Side-chain substitutions in an antibody Fv modelled against a Chryseobacterium protein

The target is a DUF4268 domain-containing protein from Chryseobacterium.

Target sequence: MSYKFKKISYSAPNIEPLWQYGVEVSDKTISALEHIESWSWTSEEVQNMLDEINSITNKDFEYSVEVGHLLIVADKEETHLFNLLNREQKKADIIWSTEKFVQFLKDFKDFLQKNGR

Starting Fv, numbered sequentially along each chain: VH: DVQLQESGPSLVKPSQTLSLTCSVTGDSINIYAWSWIRKFPGNRLEYMGFVANGDRTGYNPSLKSRISITRDTSKNQYYLDLNSVTTEDTATYYCANGLLDYWGQGTLVTVSA VL: DIVLTQSPATLSVTPGNSVSLSCRASQSVGKRLHWYQQKSHESPRLLIKYATTRDSGIPSRFSGSGSGTDFTLSINSVETEDFGMYFCQQDVQKNLTFGGGTKLEIK

Co-folded model of the target and the binder:
């Protein structure tokens, strides 16, 4: 298993934790996947992404996480993930089959639901 | 290379709506997030909010129901509307991308009777 | 809101000397702390992202350190072009906030 879903807390004394949802990566070749971490994930948002990917015709699915830390671009065959913090790099940091990315999203949705999201 | 340019009025009267346009060249706004930031006299920066793909938004709570950030992907522009302005809204307004590494030149908006 | 407190408010330095600018967060921001430079009549310029990573084209005399609540921007051998305002910024939550800034000026 090259990654695990996790709930990430940002906290200080006497302050309620801020929770974000994302992944912890053990395989450095996919370290860009950690930029999926966001304050705004809900299972509904992930389901909307799944629905859009399922309806791809001749226009790519495109999605920017948060304020653009990770860009997701998918066609029917391949999904490209870009770490936009490395703007000078012109190729994707991760290339998965769209089938693999869809499974990732289904698993992420399940994780979010288990955490009340 | 992405370039952003603010446009709109430099003078707005109290109680009116401040409306600004950011024109983006060098890339499509369709798939990214786009922000508005303002700088008050005295060099204080305030993040106002963003609009992203699917018209998703996030707003500074202090601006609550006064702010609206929208986009028109056919014109490659996004917009700021700030309702019910007061003299405290006098600032230089910047558009920027979501990561805040590309900024417009800024436009000074003065709110005065 | 996450409050970022920068110190000192003003820092006077002779070109060629080195300086450190402090940013302290009211709660942990992990490494999601970024540094900007703004010179007179210019827009802010990203210097350091994720506490320690220089943005493309930023001279190596700029470096960042820290995590959690305490962060430092260091400028080794300050050049005359470095004078201006410096801001830290966090993006841990939807309401991004900036520090109050440090003015770097010639001594």
């Amino acid at each position: 298993m090259s990654y695990k879903f996790k709930k990430i807390s940002y906290s200080a004394p006497n302050i309620e934790p801020l929770w974000q949802y994302g992944v912890e990566v053990s395989d450095k070749t996919i370290s860009a996947l950690e930029h999926i971490e966001s304050w705004s994930w809900t299972s509904e948002e992930v389901q909307n992404m799944l629905d859009e990917i399922n309806s791809i015709t001749n226009k790519d699915f495109e999605y920017s996480v948060e304020v653009g830390h990770l860009l997701i671009v998918a066609d029917k065959e391949e999904t490209h993930l870009f770490n936009l913090l490395n703007r000078e790099q012109k190729k994707a940091d991760i290339i998965w089959s769209t089938e693999k990315f869809v499974q990732f999203l289904k698993d992420f949705k399940d994780f979010l639901q288990k955490n009340g999201r | 290379d992405v370039q952003l340019q603010e446009s709109g009025p430099s003078l707005v009267k109290p109680s009116q709506t401040l409306s600004l346009t950011c024109s983006v060249t060098g890339d499509s706004i369709n798939i990214y997030a786009w922000s508005w930031i303002r700088k008050f006299p005295g060099n204080r920066l305030e993040y106002m909010g963003f609009v992203a793909n699917g018209d998703r938004t996030g707003y500074n709570p202090s601006l609550k129901s006064r702010i609206s950030i929208t986009r028109d992907t056919s014109k490659n522009q996004y917009y700021l509307d700030l309702n019910s302005v007061t003299t405290e809204d006098t600032a230089t307004y910047y558009c920027a991308n979501g990561l805040l590494d590309y900024w417009g030149q800024g436009t000074l908006v003065t709110v005065s009777a | 809101d996450i409050v970022l407190t920068q110190s000192p408010a003003t820092l006077s330095v002779t070109p060629g000397n080195s300086v450190s600018l402090s940013c302290r967060a009211s709660q942990s921001v992990g490494k999601r702390l970024h540094w900007y430079q703004q010179k007179s009549h210019e827009s802010p310029r990203l210097l350091i992202k994720y506490a320690t990573t220089r943005d493309s084209g930023i001279p190596s005399r700029f470096s960042g350190s820290g995590s959690g609540t305490d962060f430092t921007l260091s400028i080794n051998s300050v050049e005359t072009e470095d004078f201006g305002m410096y801001f830290c910024q966090q993006d841990v939550q939807k309401n991004l906030t900036f520090g109050g800034g440090t003015k770097l000026e010639i001594k």

All structures and effects on binding described here are computed predictions, not measurements.

The first step is light-chain Arg32Trp, in CDR-L1. The arginine hydrogen-bonds to the target's Gln20 and forms salt bridges with its Glu37 and Glu66. Computation judges the substitution detrimental, so the starting design remains the template, the best design so far, on which each step builds. The variant cannot be placed reliably on the target, but a neutral indole is probably a poor replacement for a cation between carboxylates.

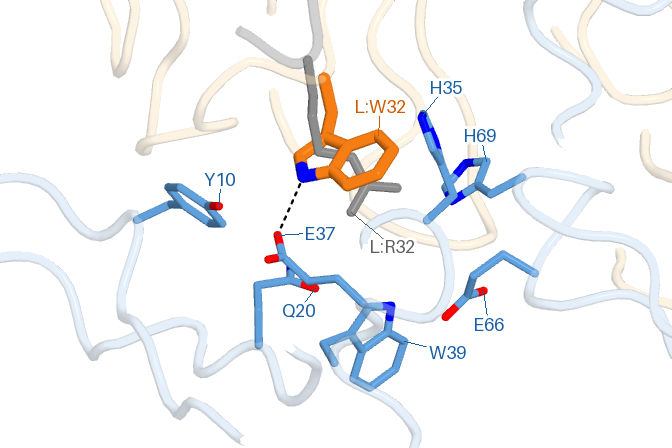
Light-chain Arg32Trp near the target's Gln20, Glu37 and Glu66, with the old side chain gray, the new one orange and target residues blue. Only one of the repeated predictions is pictured each time, with dashes for its possible hydrogen bonds; the text goes by what most predictions agree on, which may be fewer bonds.

The second step pairs heavy-chain Ile31Val (CDR-H1) with light-chain Lys94Phe (CDR-L3). The isoleucine rests against the target's Glu62 and Leu71, the lysine against its Trp39. Predicted recognition of the target is poorer than in the template. No dependable binding geometry emerges, and either the shorter valine or the rigid phenyl ring could be responsible.

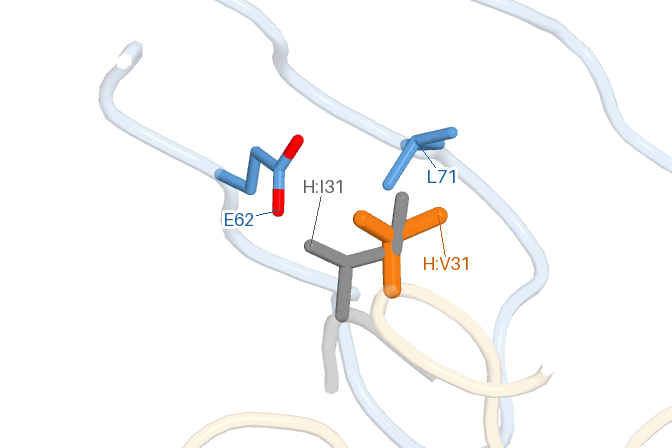
Heavy-chain Ile31Val with the target's Glu62 and Leu71.

Light-chain Arg32Leu puts an aliphatic side chain in place of the arginine that engages the target's Gln20, Glu37 and Glu66. The predicted outcome is a large loss of affinity. The arrangement of the complex is uncertain, but leucine offers neither charge nor side-chain hydrogen bonds, which suggests that this acidic patch needs a polar partner.

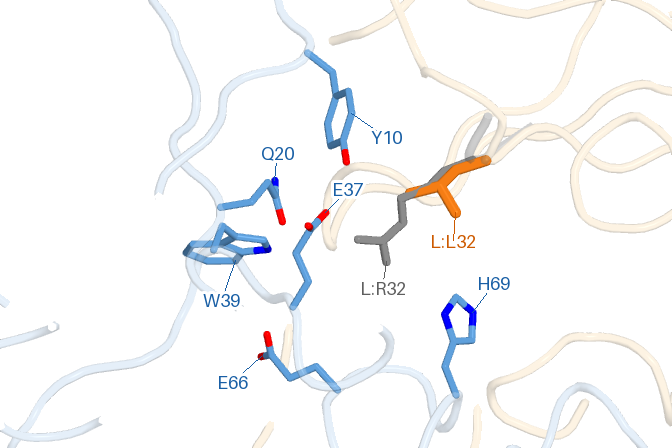
Light-chain Arg32Leu with the target's Gln20, Glu37 and Glu66.

Heavy-chain Leu99Tyr alters CDR-H3, where the leucine nestles among the target's Gly68, His69, Leu84 and Leu85 and makes a backbone hydrogen bond with its Val67. The variant's computed affinity is far lower than the template's. Its contacts cannot be assigned with confidence; a long, flat phenol may simply not fit a space that suits a branched aliphatic group.

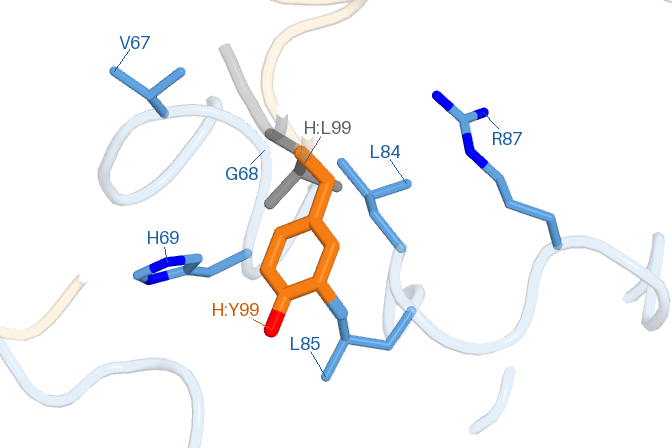
Heavy-chain Leu99Tyr amid the target's Val67, Gly68, His69, Leu84 and Leu85.

The next step combines heavy-chain Asn53Ser (CDR-H2) and light-chain Val92Trp (CDR-L3). The asparagine hydrogen-bonds to the target backbone at Glu62 and Ser64 and touches Tyr63, while the valine meets the target's Tyr10 and bonds through its backbone to Gln20. In silico, affinity declines sharply, and no trustworthy complex results. Serine may be too short to reach the target's strand, or tryptophan too large for its site.

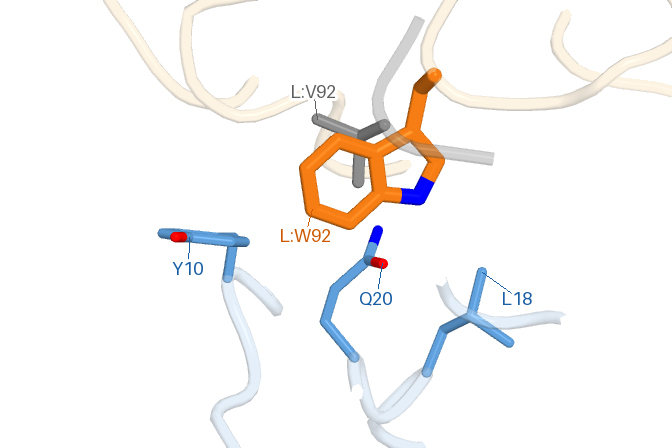
Light-chain Val92Trp with the target's Tyr10, Leu18 and Gln20.

Heavy-chain Ala33Tyr enlarges a CDR-H1 residue whose methyl group lies against the target's Val67. The predicted change in binding is a decrease. With the geometry unresolved, crowding is a plausible explanation, since a site already within reach of alanine may leave little room for a ring.

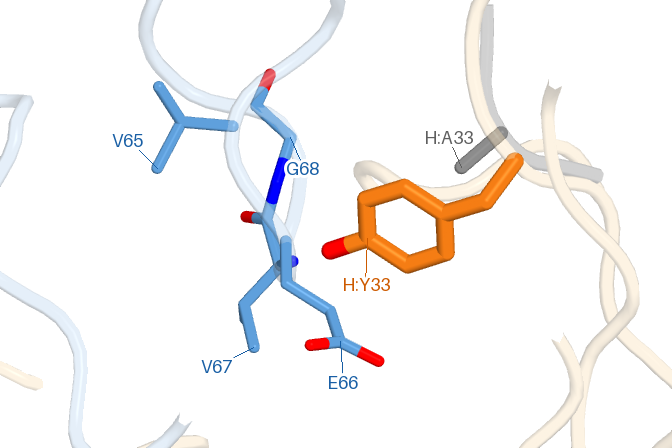
Heavy-chain Ala33Tyr beside the target's Glu66, Val67 and Gly68.

Heavy-chain Asp101Glu, in CDR-H3, is then joined with light-chain Arg32Tyr. The aspartate forms a salt bridge with the target's Arg87, and the light-chain arginine pairs with the target's Glu37 and Glu66. The computed verdict is that the pair is detrimental. No firm placement is found. Removing the positive charge is the likelier cause, given the earlier substitutions there, although the longer glutamate may contribute.

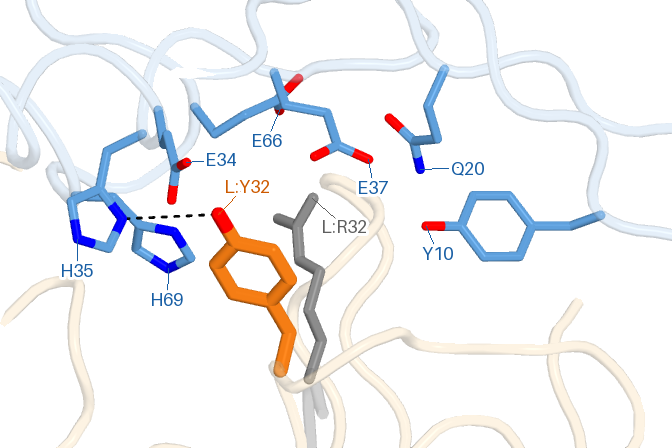
Light-chain Arg32Tyr with the target's Gln20, Glu37 and Glu66.

Light-chain Tyr50Phe removes a hydroxyl from CDR-L2. The tyrosine leans on the target's His35 and Leu85 and hydrogen-bonds to its His69. Modelled recognition is about equal to that of the template, which is retained. Phenylalanine keeps the packing without the hydrogen bond, so the hydroxyl appears dispensable.

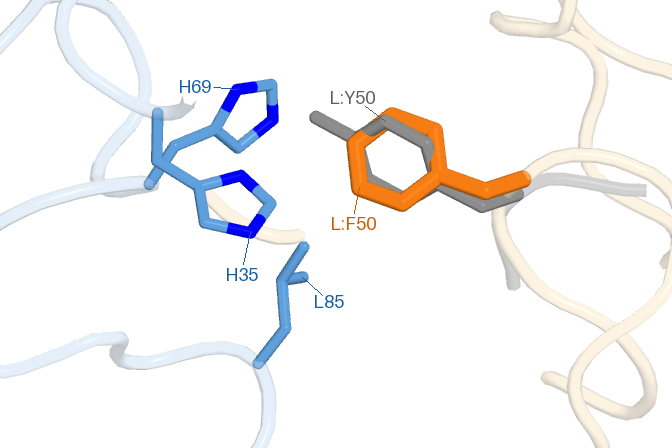
Light-chain Tyr50Phe with the target's His35, His69 and Leu85.

Heavy-chain Asp101Leu is tried with light-chain Ser28Gly (CDR-L1). The aspartate is ion-paired with the target's Arg87, and the serine shares a backbone hydrogen bond with the target's Ser11. The prediction is a gain of affinity, and this variant becomes the template. Leucine packs against the target's Leu85 and Arg87 and bonds to the latter through its backbone, while glycine preserves the Ser11 bond. Light-chain Tyr50 gains a hydrogen bond to the target's His35, and heavy-chain Tyr102 loses one to Arg87. Nonpolar contact may be worth more here than the salt bridge, though neither substitution is tested alone.

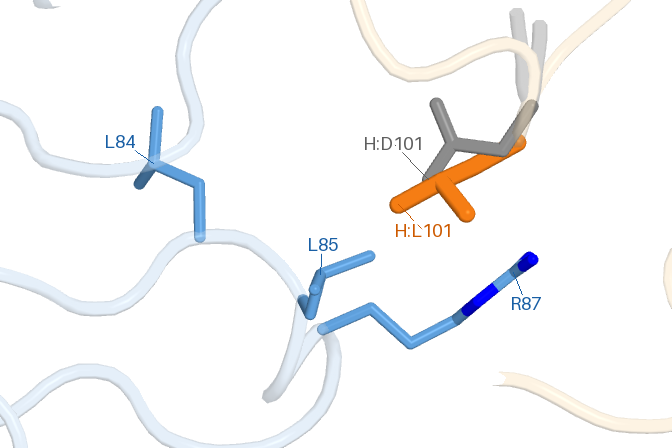
Heavy-chain Asp101Leu with the target's Leu84, Leu85 and Arg87.

Heavy-chain Ala33Glu/Leu101Asp replaces the alanine beside the target's Val67 and the leucine on its Leu85 and Arg87. Affinity is expected to be lower than the template's. The aspartate recovers its salt bridge but gives up Leu85. The glutamate touches the target's Ser64 and bonds to the Val67 backbone, while heavy-chain Phe50 and Leu99 lose interactions with Val67. The new polar bonds apparently fail to pay for the disturbed packing.

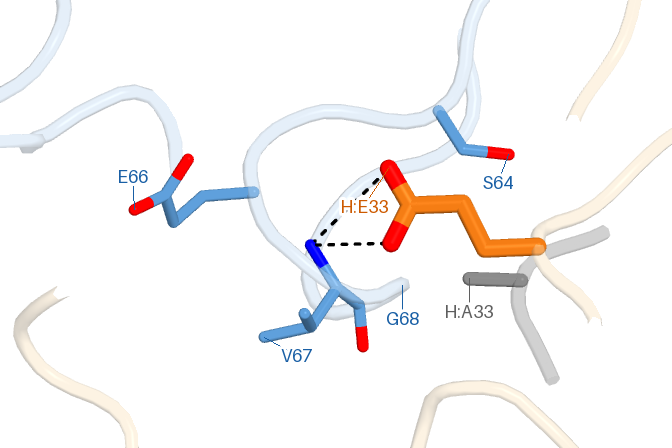
Heavy-chain Ala33Glu with the target's Ser64, Glu66 and Val67.

Heavy-chain Phe50Tyr (CDR-H2) comes with light-chain Gly28Leu. The phenylalanine contacts the target's Val67, and the glycine backbone bonds to its Ser11. In silico, affinity falls relative to the template. Tyrosine still reaches Val67, whereas leucine trades the backbone bond for packing on the target's Tyr10, Ser11 and Ala12. Light-chain Arg32 also loses the target's Gln20 and Glu37, so the added bulk may displace CDR-L1, although the tyrosine could share responsibility.

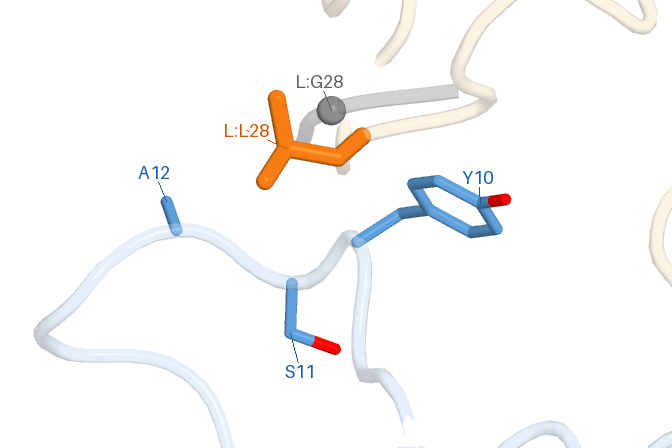
Light-chain Gly28Leu with the target's Tyr10, Ser11 and Ala12.

Light-chain Arg32Trp is now made in the current template, where the arginine still engages the target's Gln20, Glu37 and Glu66. Predicted binding decreases. The indole lies against the target's His35 and His69 and hydrogen-bonds to Glu37, but the salt bridges are gone, as is the bond from light-chain Gly28 to the target's Ser11. Aromatic contact seems unable to replace charge complementarity.

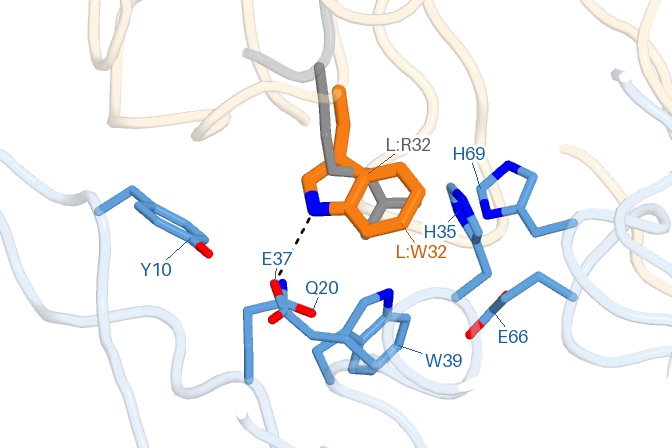
Light-chain Arg32Trp with the target's His35, Glu37, Glu66 and His69.

Heavy-chain Gly54Arg adds a side chain at a CDR-H2 position with no persistent target contact. Computation finds it beneficial, and it is carried into the template. The arginine forms a salt bridge with Glu52 in a target helix and hydrogen-bonds to the target backbone at Glu62. Its reach and charge probably extend the interface enough to outweigh the loss of the backbone bond between heavy-chain Leu99 and the target's Val67.

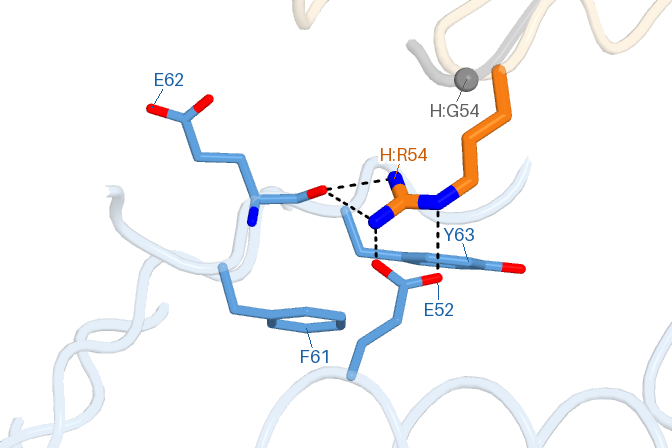
Heavy-chain Gly54Arg with the target's Glu52 and Glu62.

Heavy-chain Arg54Phe and light-chain Lys94Gly follow, replacing the arginine bound to the target's Glu52 and Glu62 and the lysine lying on its Trp39. Modelled recognition is poorer than in the template. Phenylalanine finds the target's Phe61 but forfeits the arginine's polar bonds, and glycine only grazes Trp39. Either loss could account for the result.

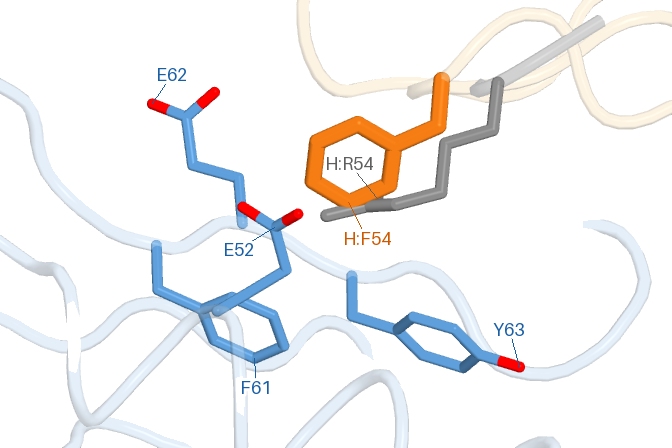
Heavy-chain Arg54Phe with the target's Glu52, Phe61 and Glu62.

Light-chain Val92Leu/Gln93Phe changes neighbours in CDR-L3 that touch the target's Tyr10 and Leu18, respectively. Essentially no change in affinity is predicted, and the template stays. Both contacts survive, and leucine adds packing on the target's Gln20 while keeping the backbone bond to it. Light-chain Arg32 loses its salt bridge to the target's Glu37, so gains and losses may cancel.

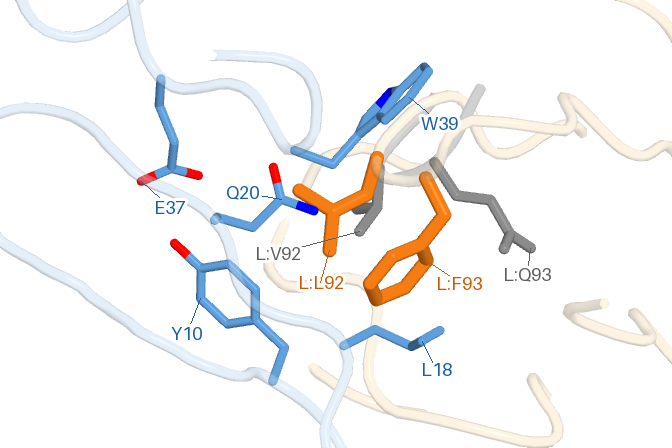
Light-chain Val92Leu/Gln93Phe with the target's Tyr10, Leu18 and Gln20.

Heavy-chain Tyr102Leu replaces a CDR-H3 ring that rests on the target's Arg87. The variant's expected affinity is about the same as the template's, and it is not adopted. Leucine makes no lasting contact, while heavy-chain Leu99 regains its backbone bond to the target's Val67. The ring seems to contribute little that small adjustments elsewhere cannot offset.

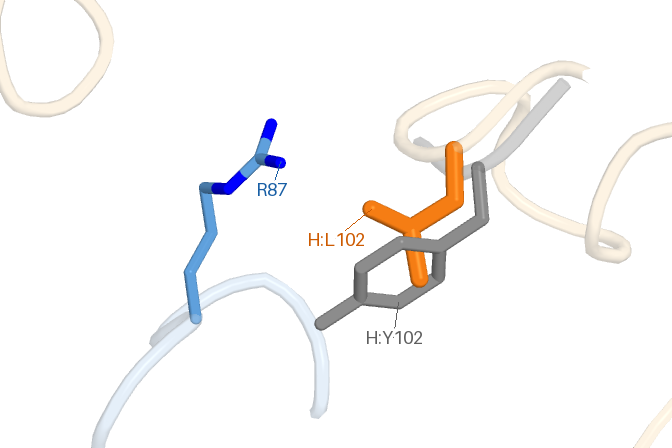
Heavy-chain Tyr102Leu near the target's Arg87.

Heavy-chain Ala33Leu and light-chain Lys94Trp enlarge the residues facing the target's Val67 and Trp39. In silico, affinity drops steeply. Leucine spreads over the target's Ser64, Glu66 and Val67, and tryptophan stays on Trp39. However, heavy-chain Phe50 shifts from Val67 to Glu66, light-chain Arg32 loses its salt bridge to that glutamate, and heavy-chain Arg54 loses its bond to the target's Glu62. Crowding by the leucine would fit the other substitutions at that position, but the tryptophan may also be responsible.

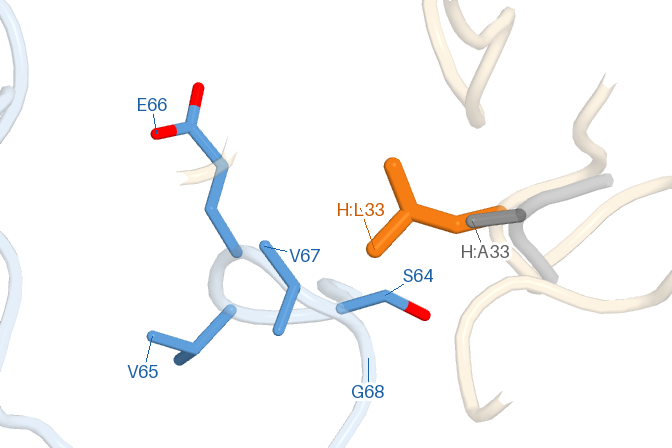
Heavy-chain Ala33Leu with the target's Ser64, Glu66 and Val67.

Light-chain Tyr50Ile/Val92Ile replaces the tyrosine on the target's His35 and Leu85 and the valine at its Tyr10 and Gln20. The predicted change in binding is an increase, and the variant becomes the template. Light-chain Ile50 keeps only Leu85, while Ile92 retains the valine's contacts and adds a backbone hydrogen bond to the target's Trp39, which heavy-chain Phe50 now also touches. Closer seating against Trp39 may explain the gain, which cannot be assigned to either substitution alone.

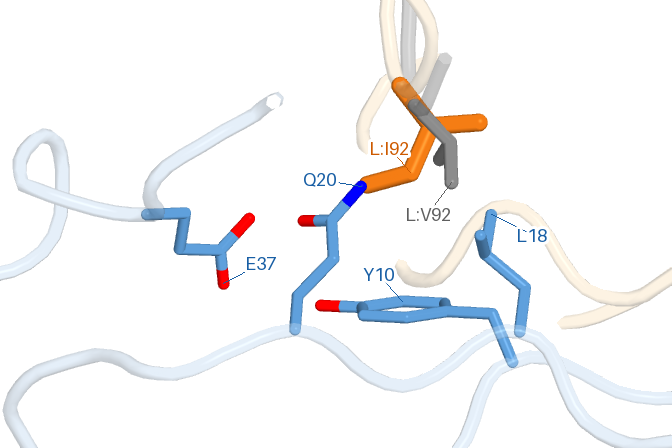
Light-chain Val92Ile with the target's Tyr10, Leu18 and Gln20.

This template is the best design overall, carrying heavy-chain Gly54Arg/Asp101Leu and light-chain Ser28Gly/Tyr50Ile/Val92Ile. Its predicted binding is far better than that of the starting Fv, although the modelled interface is only moderately certain.

Final sequence: VH: DVQLQESGPSLVKPSQTLSLTCSVTGDSINIYAWSWIRKFPGNRLEYMGFVANRDRTGYNPSLKSRISITRDTSKNQYYLDLNSVTTEDTATYYCANGLLLYWGQGTLVTVSA VL: DIVLTQSPATLSVTPGNSVSLSCRASQGVGKRLHWYQQKSHESPRLLIKIATTRDSGIPSRFSGSGSGTDFTLSINSVETEDFGMYFCQQDIQKNLTFGGGTKLEIK

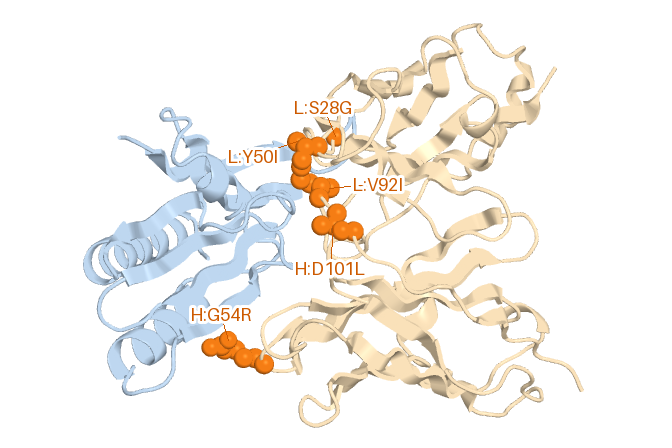
The whole final complex, with the target pale blue, the binder pale orange and side chains that differ from the start as orange spheres.

For this target, the predictions favor long cationic side chains opposite its acidic sites: arginine at light-chain 32 for Glu66, and at heavy-chain 54 for Glu52. They favor branched aliphatic residues around the target's Leu85, with the firmest support for heavy-chain Leu99, while heavy-chain Leu101 and light-chain Ile50 rest on paired substitutions. The target's Val67 appears to need a small neighbour, alanine, at heavy-chain 33. The best design also keeps heavy-chain Asn53 bonded to the target's backbone at Glu62 and Ser64, a medium-sized aliphatic residue at light-chain 92 against the target's Tyr10, and light-chain Lys94 on its Trp39.

The predictions disfavor neutral replacements for light-chain Arg32, bulk at heavy-chain 33 and tyrosine at heavy-chain 99. Aromatic residues at light-chain 92 or 94 and leucine at light-chain 28 are also suspect, though seen only in pairs. Additional contacts appear to be of little value when they displace the salt bridges and close packing already in place.